Target, acyl carrier protein from Cyanophyceae: MGHENNQTKEAIEEWLISYLAENLEMNQDEIDVDIPFDRYGLDSSTAIMMTGDLRDFIGFEIDETLPYDYPTIESLSQYLFDAQNNQSK

Starting nanobody, numbered sequentially along the chain: QVQLVESGGGLVQPGGSLRLSCAASGSLSSISRVGWYRQAPGKQRELVAHISREGRAKYADSVKGRFTISRDNAKNTVYLQMNSLKPEDTAVYYCNEGELERVGKRMLLFPASDSWGQGTQVTVSS

Predicted complex (target, then binder):
């Protein structure tokens, strides 16, 4: 069981905003939740690292392919929020 | 392709207010981001404000605190409320859909369409 295994959608979004801002060396106010990851110029190695660090944050297994299926912070956060609820049952 | 049509411009005294409308010919919810631009005579068109589908607004420094952009997806309209108008705000105002892209450490809004409407004239004169 990872710590913080009942994250809100907003908490997941904030984590992802901070992660992208730090890795791209941007201010957080430049990061919006509805912009596809490819518009930030996110390369595949950073996307893989993000997925790995995200697993540690949310505390359950996730596919490395999720940023392709859910290509915005908002869509990915919604998916993870819903998946978290399925894990807790 | 959804068409966007500007209206609501006019002549107003300094310190006055106007509300511009950007009406979509179809579903506004299909457009991720709408920008308001303005062009004064002899100058290049400049971005004034933009708003996402979820209502996240950003403003040029020259209009922060005076202008408010809002989006009503049910009415298929984006609004620009302009308060405390100054002569420097005199321009033709345009709306267009846009896409954010990273340039260096900034996200810049690029128009998604080369097609611009007629715009709406705002004149601020004593």
């Amino acid at each position: 069981m990872g710590h913080e295994n009942n994250q809100t959608k907003e908490a997941i979004e904030e984590w992802l905003i901070s992660y992208l801002a730090e890795n791209l060396e941007m201010n957080q106010d430049e990061i919006d939740v509805d912009i596809p990851f490819d518009r930030y110029g996110l390369d595949s190695s950073t996307a893989i690292m993000m997925t790995g660090d995200l697993r540690d944050f949310i505390g359950f297994e996730i596919d490395e392919t999720l940023p392709y299926d859910y290509p915005t912070i908002e869509s990915l956060s919604q998916y993870l929020f819903d998946a978290q609820n399925n894990q807790s049952k | 392709q959804v068409q966007l049509v500007e209206s609501g411009g006019g002549l107003v005294q300094p310190g006055g207010s106007l509300r511009l409308s950007c009406a979509a010919s179809g579903s506004l919810s299909s457009i991720s981001r709408v920008g308001w631009y303005r062009q004064a005579p002899g100058k290049q068109r400049e971005l004034v404000a933009h708003i996402s589908r979820e209502g996240r607004a950003k403003y040029a420094d020259s209009v922060k605190g005076r202008f408010t952009i809002s989006r009503d997806n049910a009415k298929n309209t984006v609004y620009l409320q302009m308060n405390s108008l100054k002569p420097e705000d005199t321009a033709v105002y345009y709306c267009n859909e846009g896409e954010l892209e990273r340039v260096g450490k900034r996200m810049l809004l690029f128009p998604a369409s080369d097609s611009w409407g007629q715009g709406t004239q705002v004149t601020v004169s004593s």

All structures and binding effects described here are inferred by computation, not observed in experiments.

## Candidate 1: positions 56, 102 and 106

Three nanobody arginines change together: Arg56 to Thr in CDR2, and Arg102 to Lys and Arg106 to Gly in CDR3. The combination is disfavored by the calculation.

In the starting design, which serves as the template, Arg56 rests against target Val33 and Arg106 forms a salt bridge with target Glu30. Arg102 lies against target Leu24, Met26 and Tyr40 and hydrogen-bonds to the backbone at target Arg39 and Tyr40. The candidate cannot be placed reliably on the target. Losing two positive charges beside an acidic surface may matter, but no single swap can be blamed, and none is kept.

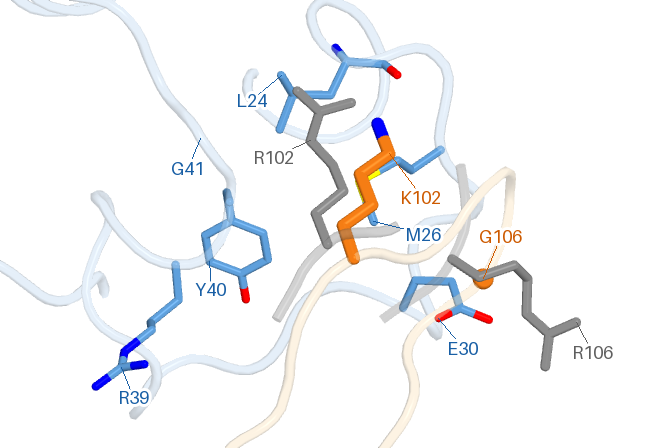
Arg102 to Lys and Arg106 to Gly, overlaid on the template's pose near target Leu24, Met26, Glu30 and Tyr40, with old side chains gray, new ones orange and target residues blue. These views use one predicted model apiece and draw its polar contacts as dashes; the description keeps to bonds found in a majority of the models.

## Candidate 2: position 102

On its own, Arg102 to Gly is predicted to be damaging, and the template stays.

The model no longer settles on a binding arrangement. Glycine can still make backbone hydrogen bonds, but it has no side chain to cover target Leu24, Met26 and Tyr40, and it makes the loop more flexible. The long arginine side chain probably helps anchor CDR3 on this patch.

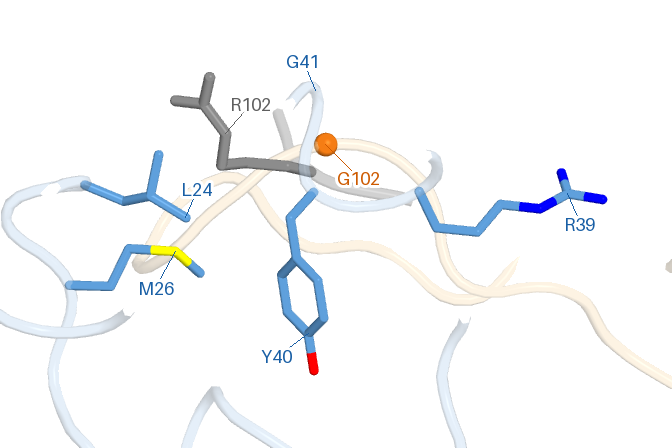
Arg102 to Gly, superimposed on the template's pose beside target Leu24, Met26, Arg39 and Tyr40.

## Candidate 3: position 106

Arg106 to Gly, now made alone, is disfavored by the calculation.

The arginine both leans on target Glu30 and pairs with its charge. Glycine can do neither, and the position of the nanobody becomes uncertain. This swap is therefore enough to cause a setback like that of candidate 1, though that does not clear the other swaps made there. Arg106 is retained.

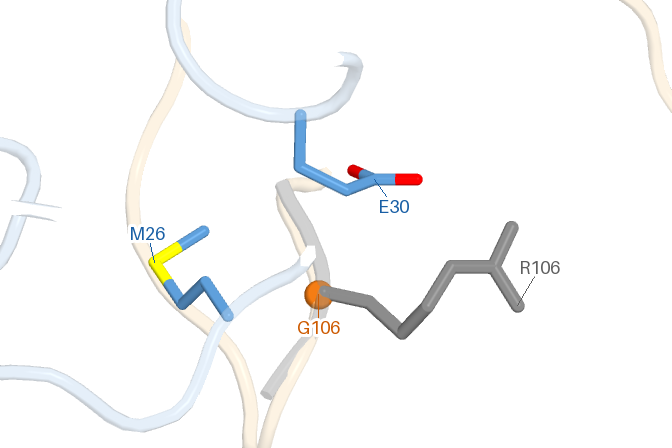
Arg106 to Gly, with target Met26 and Glu30.

## Candidate 4: position 54

Glu54 to Asp, in CDR2, is predicted to be tolerated, with essentially no change from the template.

Glu54 sits close to target Asp34, an awkward pairing of negative charges. The shorter aspartate makes no lasting contact with the target, while binder Arg102 gains a hydrogen bond to the backbone of target Leu24. Drawing the acid back without changing its charge appears to achieve little, and the swap is not adopted.

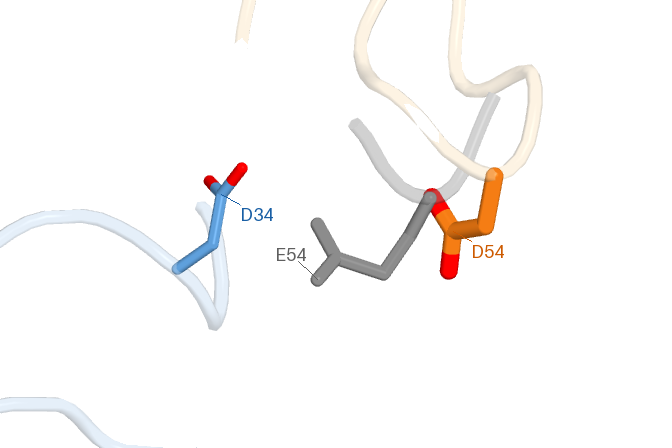
Glu54 to Asp, with target Asp34.

## Candidate 5: positions 32, 52 and 99

The calculation disfavors the combination of Ser32 to Thr in CDR1, Ser52 to Ile in CDR2 and Glu99 to Asp in CDR3.

In the template, Ser32 grazes target Asp34, Ser52 hydrogen-bonds to it, and Glu99 forms a salt bridge with target Arg39. No dependable complex emerges for the candidate. Isoleucine cannot replace the serine's hydrogen bond, and aspartate has less reach than glutamate, but these possible costs cannot be separated. All three swaps are dropped.

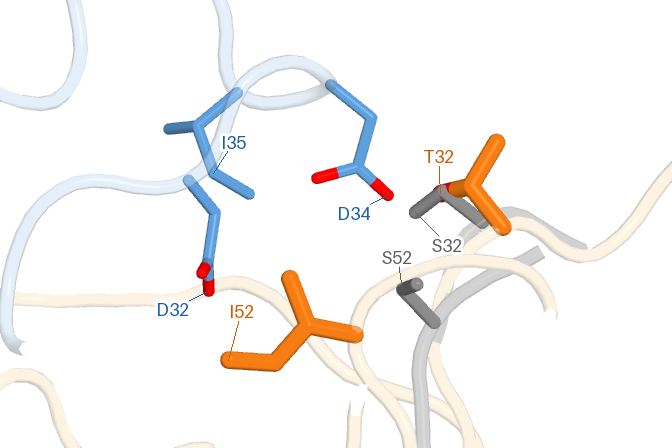
Ser52 to Ile and Ser32 to Thr, overlaid on the template's pose near target Asp32, Asp34 and Ile35.

## Candidate 6: positions 32, 54 and 107

Ser32 to Arg, Glu54 to His and Met107 to Val are together predicted to be damaging, so the template is unchanged.

The first two positions lie near target Asp34, where adding a base and removing an acid look chemically reasonable. Met107, in CDR3, nestles among target Met26, Glu30, Arg39 and Tyr40 and makes a backbone hydrogen bond to Glu30. Short, branched valine may be unable to span that site. The candidate has no well-defined docking position, however, and this explanation remains a guess.

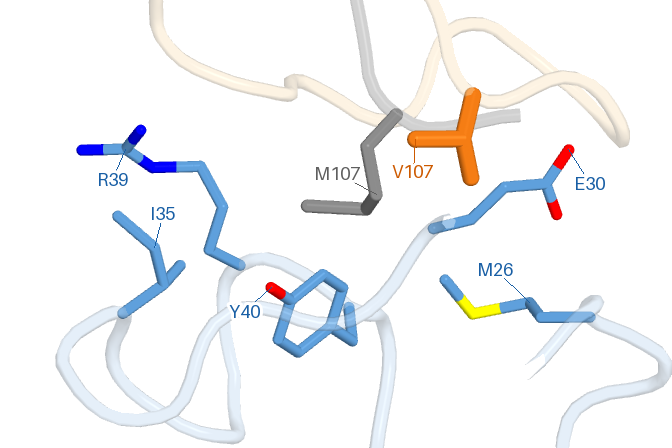
Met107 to Val, with target Met26, Glu30, Ile35, Arg39 and Tyr40.

## Candidate 7: positions 101 and 105

Two CDR3 swaps, Glu101 to Gln and Lys105 to Met, are jointly disfavored by the calculation.

Glu101 forms a salt bridge with target Arg39, and Lys105 lies against target Glu25. Each replacement keeps roughly the same length but removes a charge that complements its neighbor on the target. The model cannot place the resulting nanobody with confidence. Either loss could be responsible, and both original residues stay.

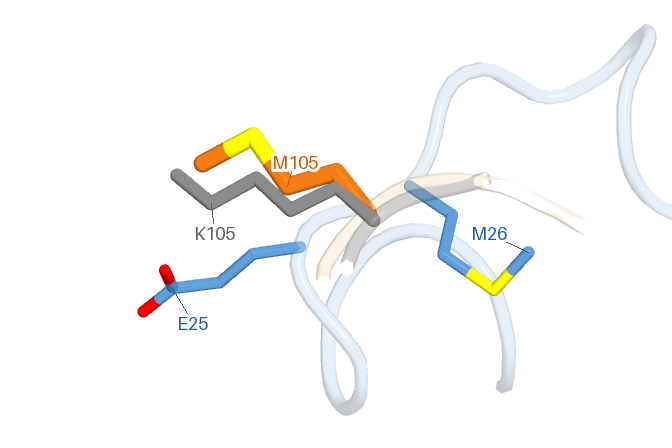
Lys105 to Met, with target Glu25 and Met26.

## Candidate 8: position 106

The single swap Arg106 to Pro is predicted to be damaging and is set aside.

Again the binding arrangement is unresolved. Proline stiffens a loop whereas glycine loosens it, yet both fare poorly here. Their shared lack of a long, positive side chain to meet target Glu30 is the simplest explanation, although either could also distort CDR3.

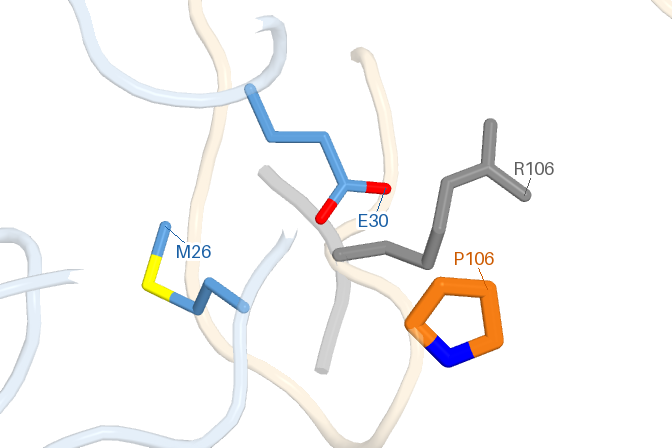
Arg106 to Pro, with target Met26 and Glu30.

## Candidate 9: position 54

Glu54 to Arg is favored by the calculation and becomes the template.

Where the glutamate sat near the like charge of target Asp34, the arginine reaches target Glu74, resting against it and forming a salt bridge. Binder Arg56 trades its contact with target Val33 for a hydrogen bond to the backbone of target Ile31. Binder Arg102 gains the bond to the target's Leu24 backbone that also appeared, without benefit, in candidate 4. Since aspartate at position 54 made no difference, the gain probably comes from reversing the charge and reaching an acidic partner.

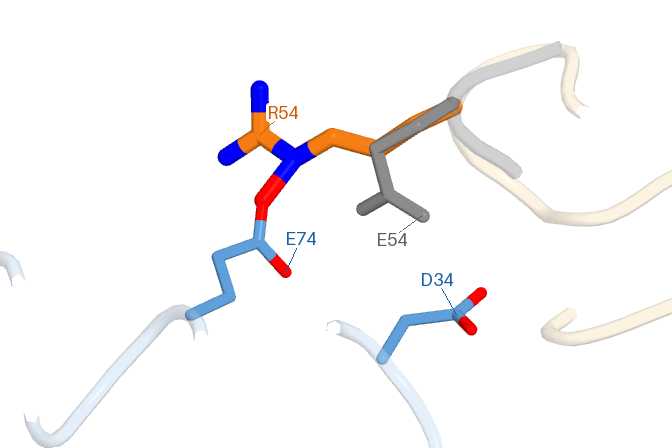
Glu54 to Arg, with target Asp34 and Glu74.

## Candidate 10: positions 99 and 100

Glu99 to Tyr with Leu100 to Glu, both in CDR3, is predicted to be strongly advantageous. The pair is carried into the template.

Tyr99 gives up the salt bridge to target Arg39 and lies against that residue instead, as suits an aromatic ring beside an arginine. Glu100 preserves the leucine's contact with target Ile35, though it brings a negative charge near target Asp32.

Elsewhere, binder Arg53 gains a salt bridge with target Asp34, and binder Glu101 fits more closely against target Arg39. Hydrogen bonds from binder Lys58 and Arg102 to the target backbone, at Asp29 and Leu24 respectively, are lost. The interface seems to have reseated slightly, and neither swap can be credited alone.

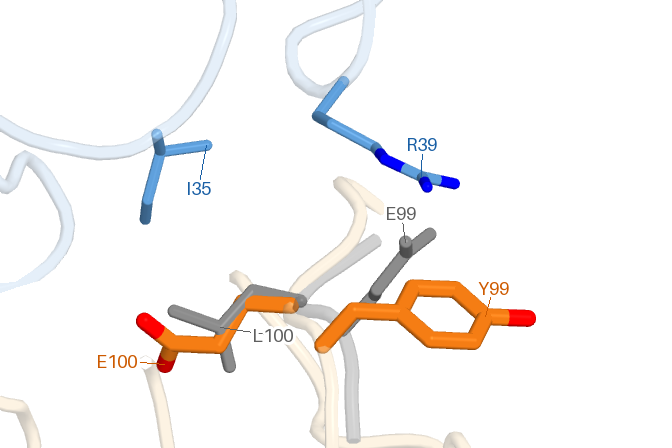
Leu100 to Glu and Glu99 to Tyr, with target Ile35 and Arg39.

## Candidate 11: position 58

The calculation strongly disfavors Lys58 to His, in CDR2.

In the current template, Lys58 forms a salt bridge with target Glu30. Histidine only brushes target Asp29 and Asp32, and binder Glu101 loses its close fit against target Arg39. Shorter and mostly uncharged at neutral pH, histidine is probably a poor substitute among these acids. The lysine stays.

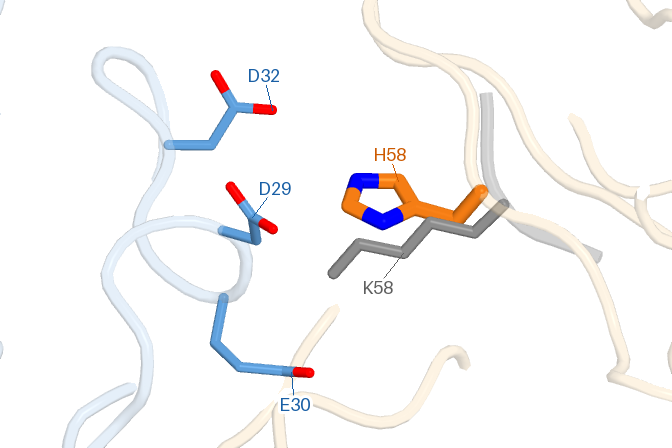
Lys58 to His, with target Asp29, Glu30 and Asp32.

## Candidate 12: positions 102, 106 and 107

Arg102 to Tyr, Arg106 to Gly and Met107 to Trp are predicted to be very damaging as a set, and none is kept.

In the template, Arg102 covers target Leu24, Met26 and Tyr40, Arg106 leans on target Glu30, and Met107 fits among target Met26, Glu30, Ile35 and Tyr40. The candidate yields no trustworthy placement. Rigid rings may fit worse than the flexible chains they replace, but the glycine swap was already disfavored alone on an earlier template, so the aromatics cannot be judged separately.

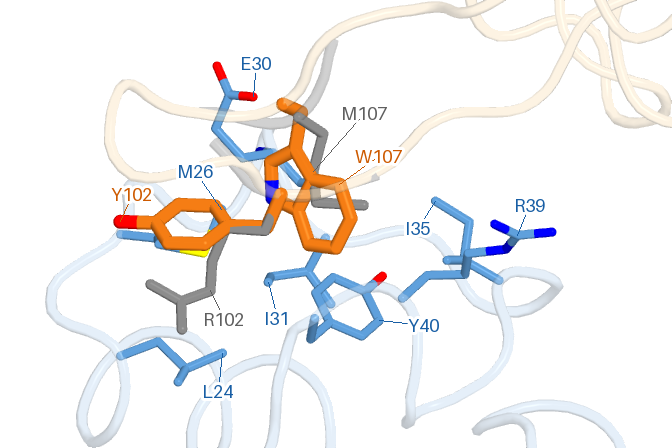
Met107 to Trp and Arg102 to Tyr, superimposed on the template's pose near target Leu24, Met26, Glu30, Ile35 and Tyr40.

## Candidate 13: positions 32, 53 and 105

Combining Ser32 to Asp, Arg53 to Tyr and Lys105 to Gln is strongly disfavored by the calculation. The template stands.

Binder Ser32 had light contact with target Asp34 and Arg53 had a salt bridge to it, whereas neither replacement holds on to the target. Gln105 still touches target Glu25, but a hydrogen bond to its backbone replaces the salt bridge. Binder Arg56 lets go of target Asp29 and Ile31.

New contacts form from binder Ser52 to target Asp34, and from binder Arg56 and Lys58 to target Asp32, but they evidently do not compensate. All three swaps make the nanobody less positive, a plausible shared cost against this acidic surface.

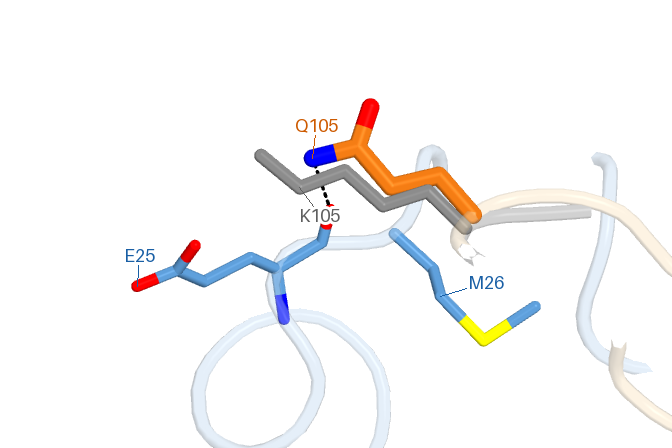
Lys105 to Gln, with target Glu25 and Met26.

## Candidate 14: position 32

Made alone, Ser32 to His is predicted to be severely damaging and is not adopted.

Like serine, the histidine only skims target Asp34. The differences lie elsewhere: binder Arg53 loses its salt bridge with Asp34, binder Glu101 loosens against target Arg39, and binder Arg56 and Lys58 gain contacts with target Asp32. In this setting the larger ring may disturb its neighbors without earning a bond of its own, though the contacts do not fully explain so large an effect.

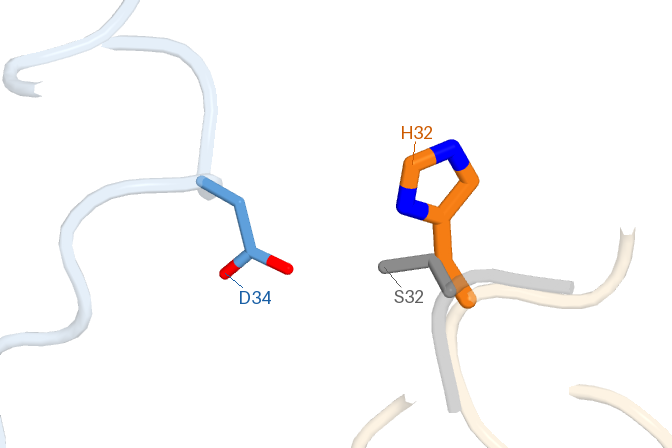
Ser32 to His, with target Asp34.

## Candidate 15: position 102

Arg102 to Thr is heavily disfavored by the calculation, and the arginine remains.

As with glycine, no convincing complex is found. Threonine is probably too short to cover target Leu24, Met26 and Tyr40, which may also undermine the hydrogen bonds to the target backbone at Arg39 and Tyr40. The lysine and tyrosine candidates were disfavored too, although other swaps accompanied them.

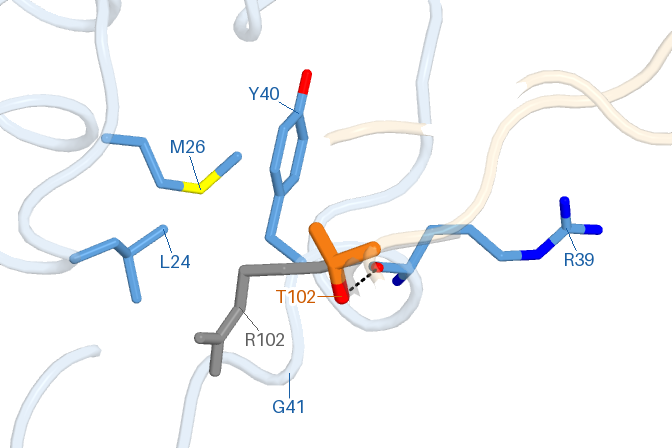
Arg102 to Thr, overlaid on the template's pose beside target Leu24, Met26, Arg39 and Tyr40.

## Candidate 16: positions 32, 52 and 56

Ser32 to His, Ser52 to Arg and Arg56 to Asn are together predicted to be advantageous, and all three enter the template.

Ser52 made only glancing contact with target Asp32. Arg52 lies against it, forms a salt bridge with it, and hydrogen-bonds to the target backbone at Asp29, Glu30 and Ile31. It largely takes over from Arg56, which had bonded to Asp29, Ile31 and Asp32, while Asn56 makes no persistent contact.

His32 now presses against target Asp34 and hydrogen-bonds to it. Binder Arg53 also settles against Asp34 and gains a salt bridge with target Glu74, and binder Glu100 is no longer close to the charge of target Asp32. Since His32 alone was strongly disfavored, its value apparently depends on the accompanying swaps, whose separate contributions are unknown.

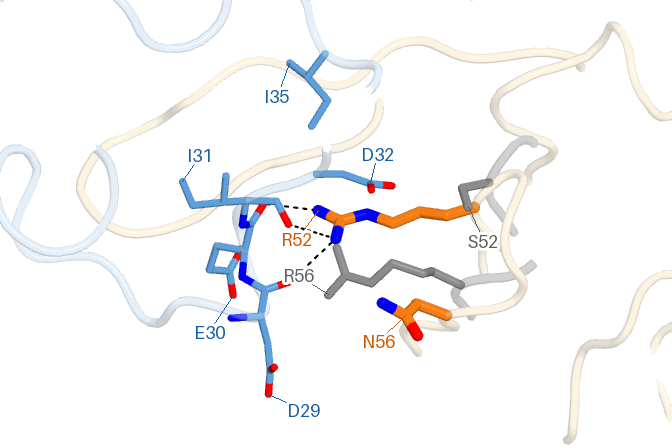
Ser52 to Arg and Arg56 to Asn, with target Asp29, Glu30, Ile31, Asp32 and Ile35.

## The resulting design

Candidate 16 is the best design overall. The calculation favors it strongly over the start and places it on the target with confidence. It carries Ser32 to His, Ser52 to Arg, Glu54 to Arg, Arg56 to Asn, Glu99 to Tyr and Leu100 to Glu.

Final sequence: QVQLVESGGGLVQPGGSLRLSCAASGSLSSIHRVGWYRQAPGKQRELVAHIRRRGNAKYADSVKGRFTISRDNAKNTVYLQMNSLKPEDTAVYYCNEGYEERVGKRMLLFPASDSWGQGTQVTVSS

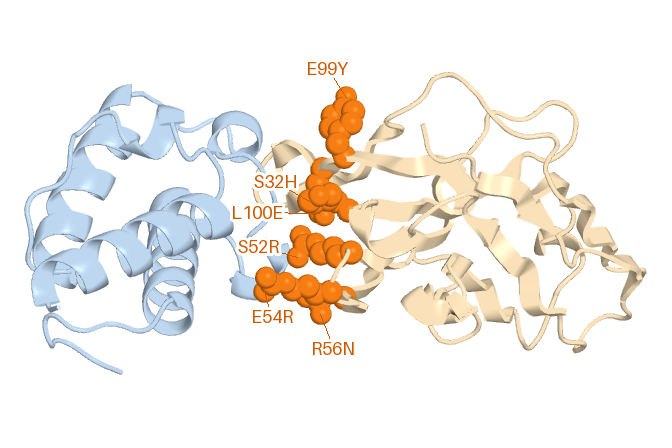
The whole final complex, with the target pale blue, the nanobody pale orange and side chains that differ from the start as orange spheres.

## What the predictions favor on this target

The predictions favor long, positive side chains facing the target's acids. Binder Arg33 pairs with target Asp32 and Asp34, Arg52 with Asp32 and the preceding backbone, Arg53 with Asp34 and Glu74, Lys58 with Glu30, and Lys105 with Glu25. Arginine is also favored at binder positions 54 and 106, although neither is a prominent contact in the final model. Binder His32 adds a hydrogen bond to target Asp34, but is favored only in company with Arg52 and Asn56.

In CDR3, the predictions favor long, flexible residues over the target's nonpolar patch: Arg102 across Leu24, Met26 and Tyr40, and Met107 against Met26, Ile35 and Tyr40. Both also hydrogen-bond to the target through the backbone. Target Arg39, the positive exception at this site, is met by acidic Glu101 and aromatic Tyr99 from the binder, while neighboring Glu100 rests on target Ile35.

The clearest things to avoid in the binder are small residues at 102, glycine or proline at 106, histidine at 58, and histidine at 32 without its accompanying swaps. Combinations that replace Met107 or strip away complementary charges are also disfavored, though the evidence against each individual swap is weaker.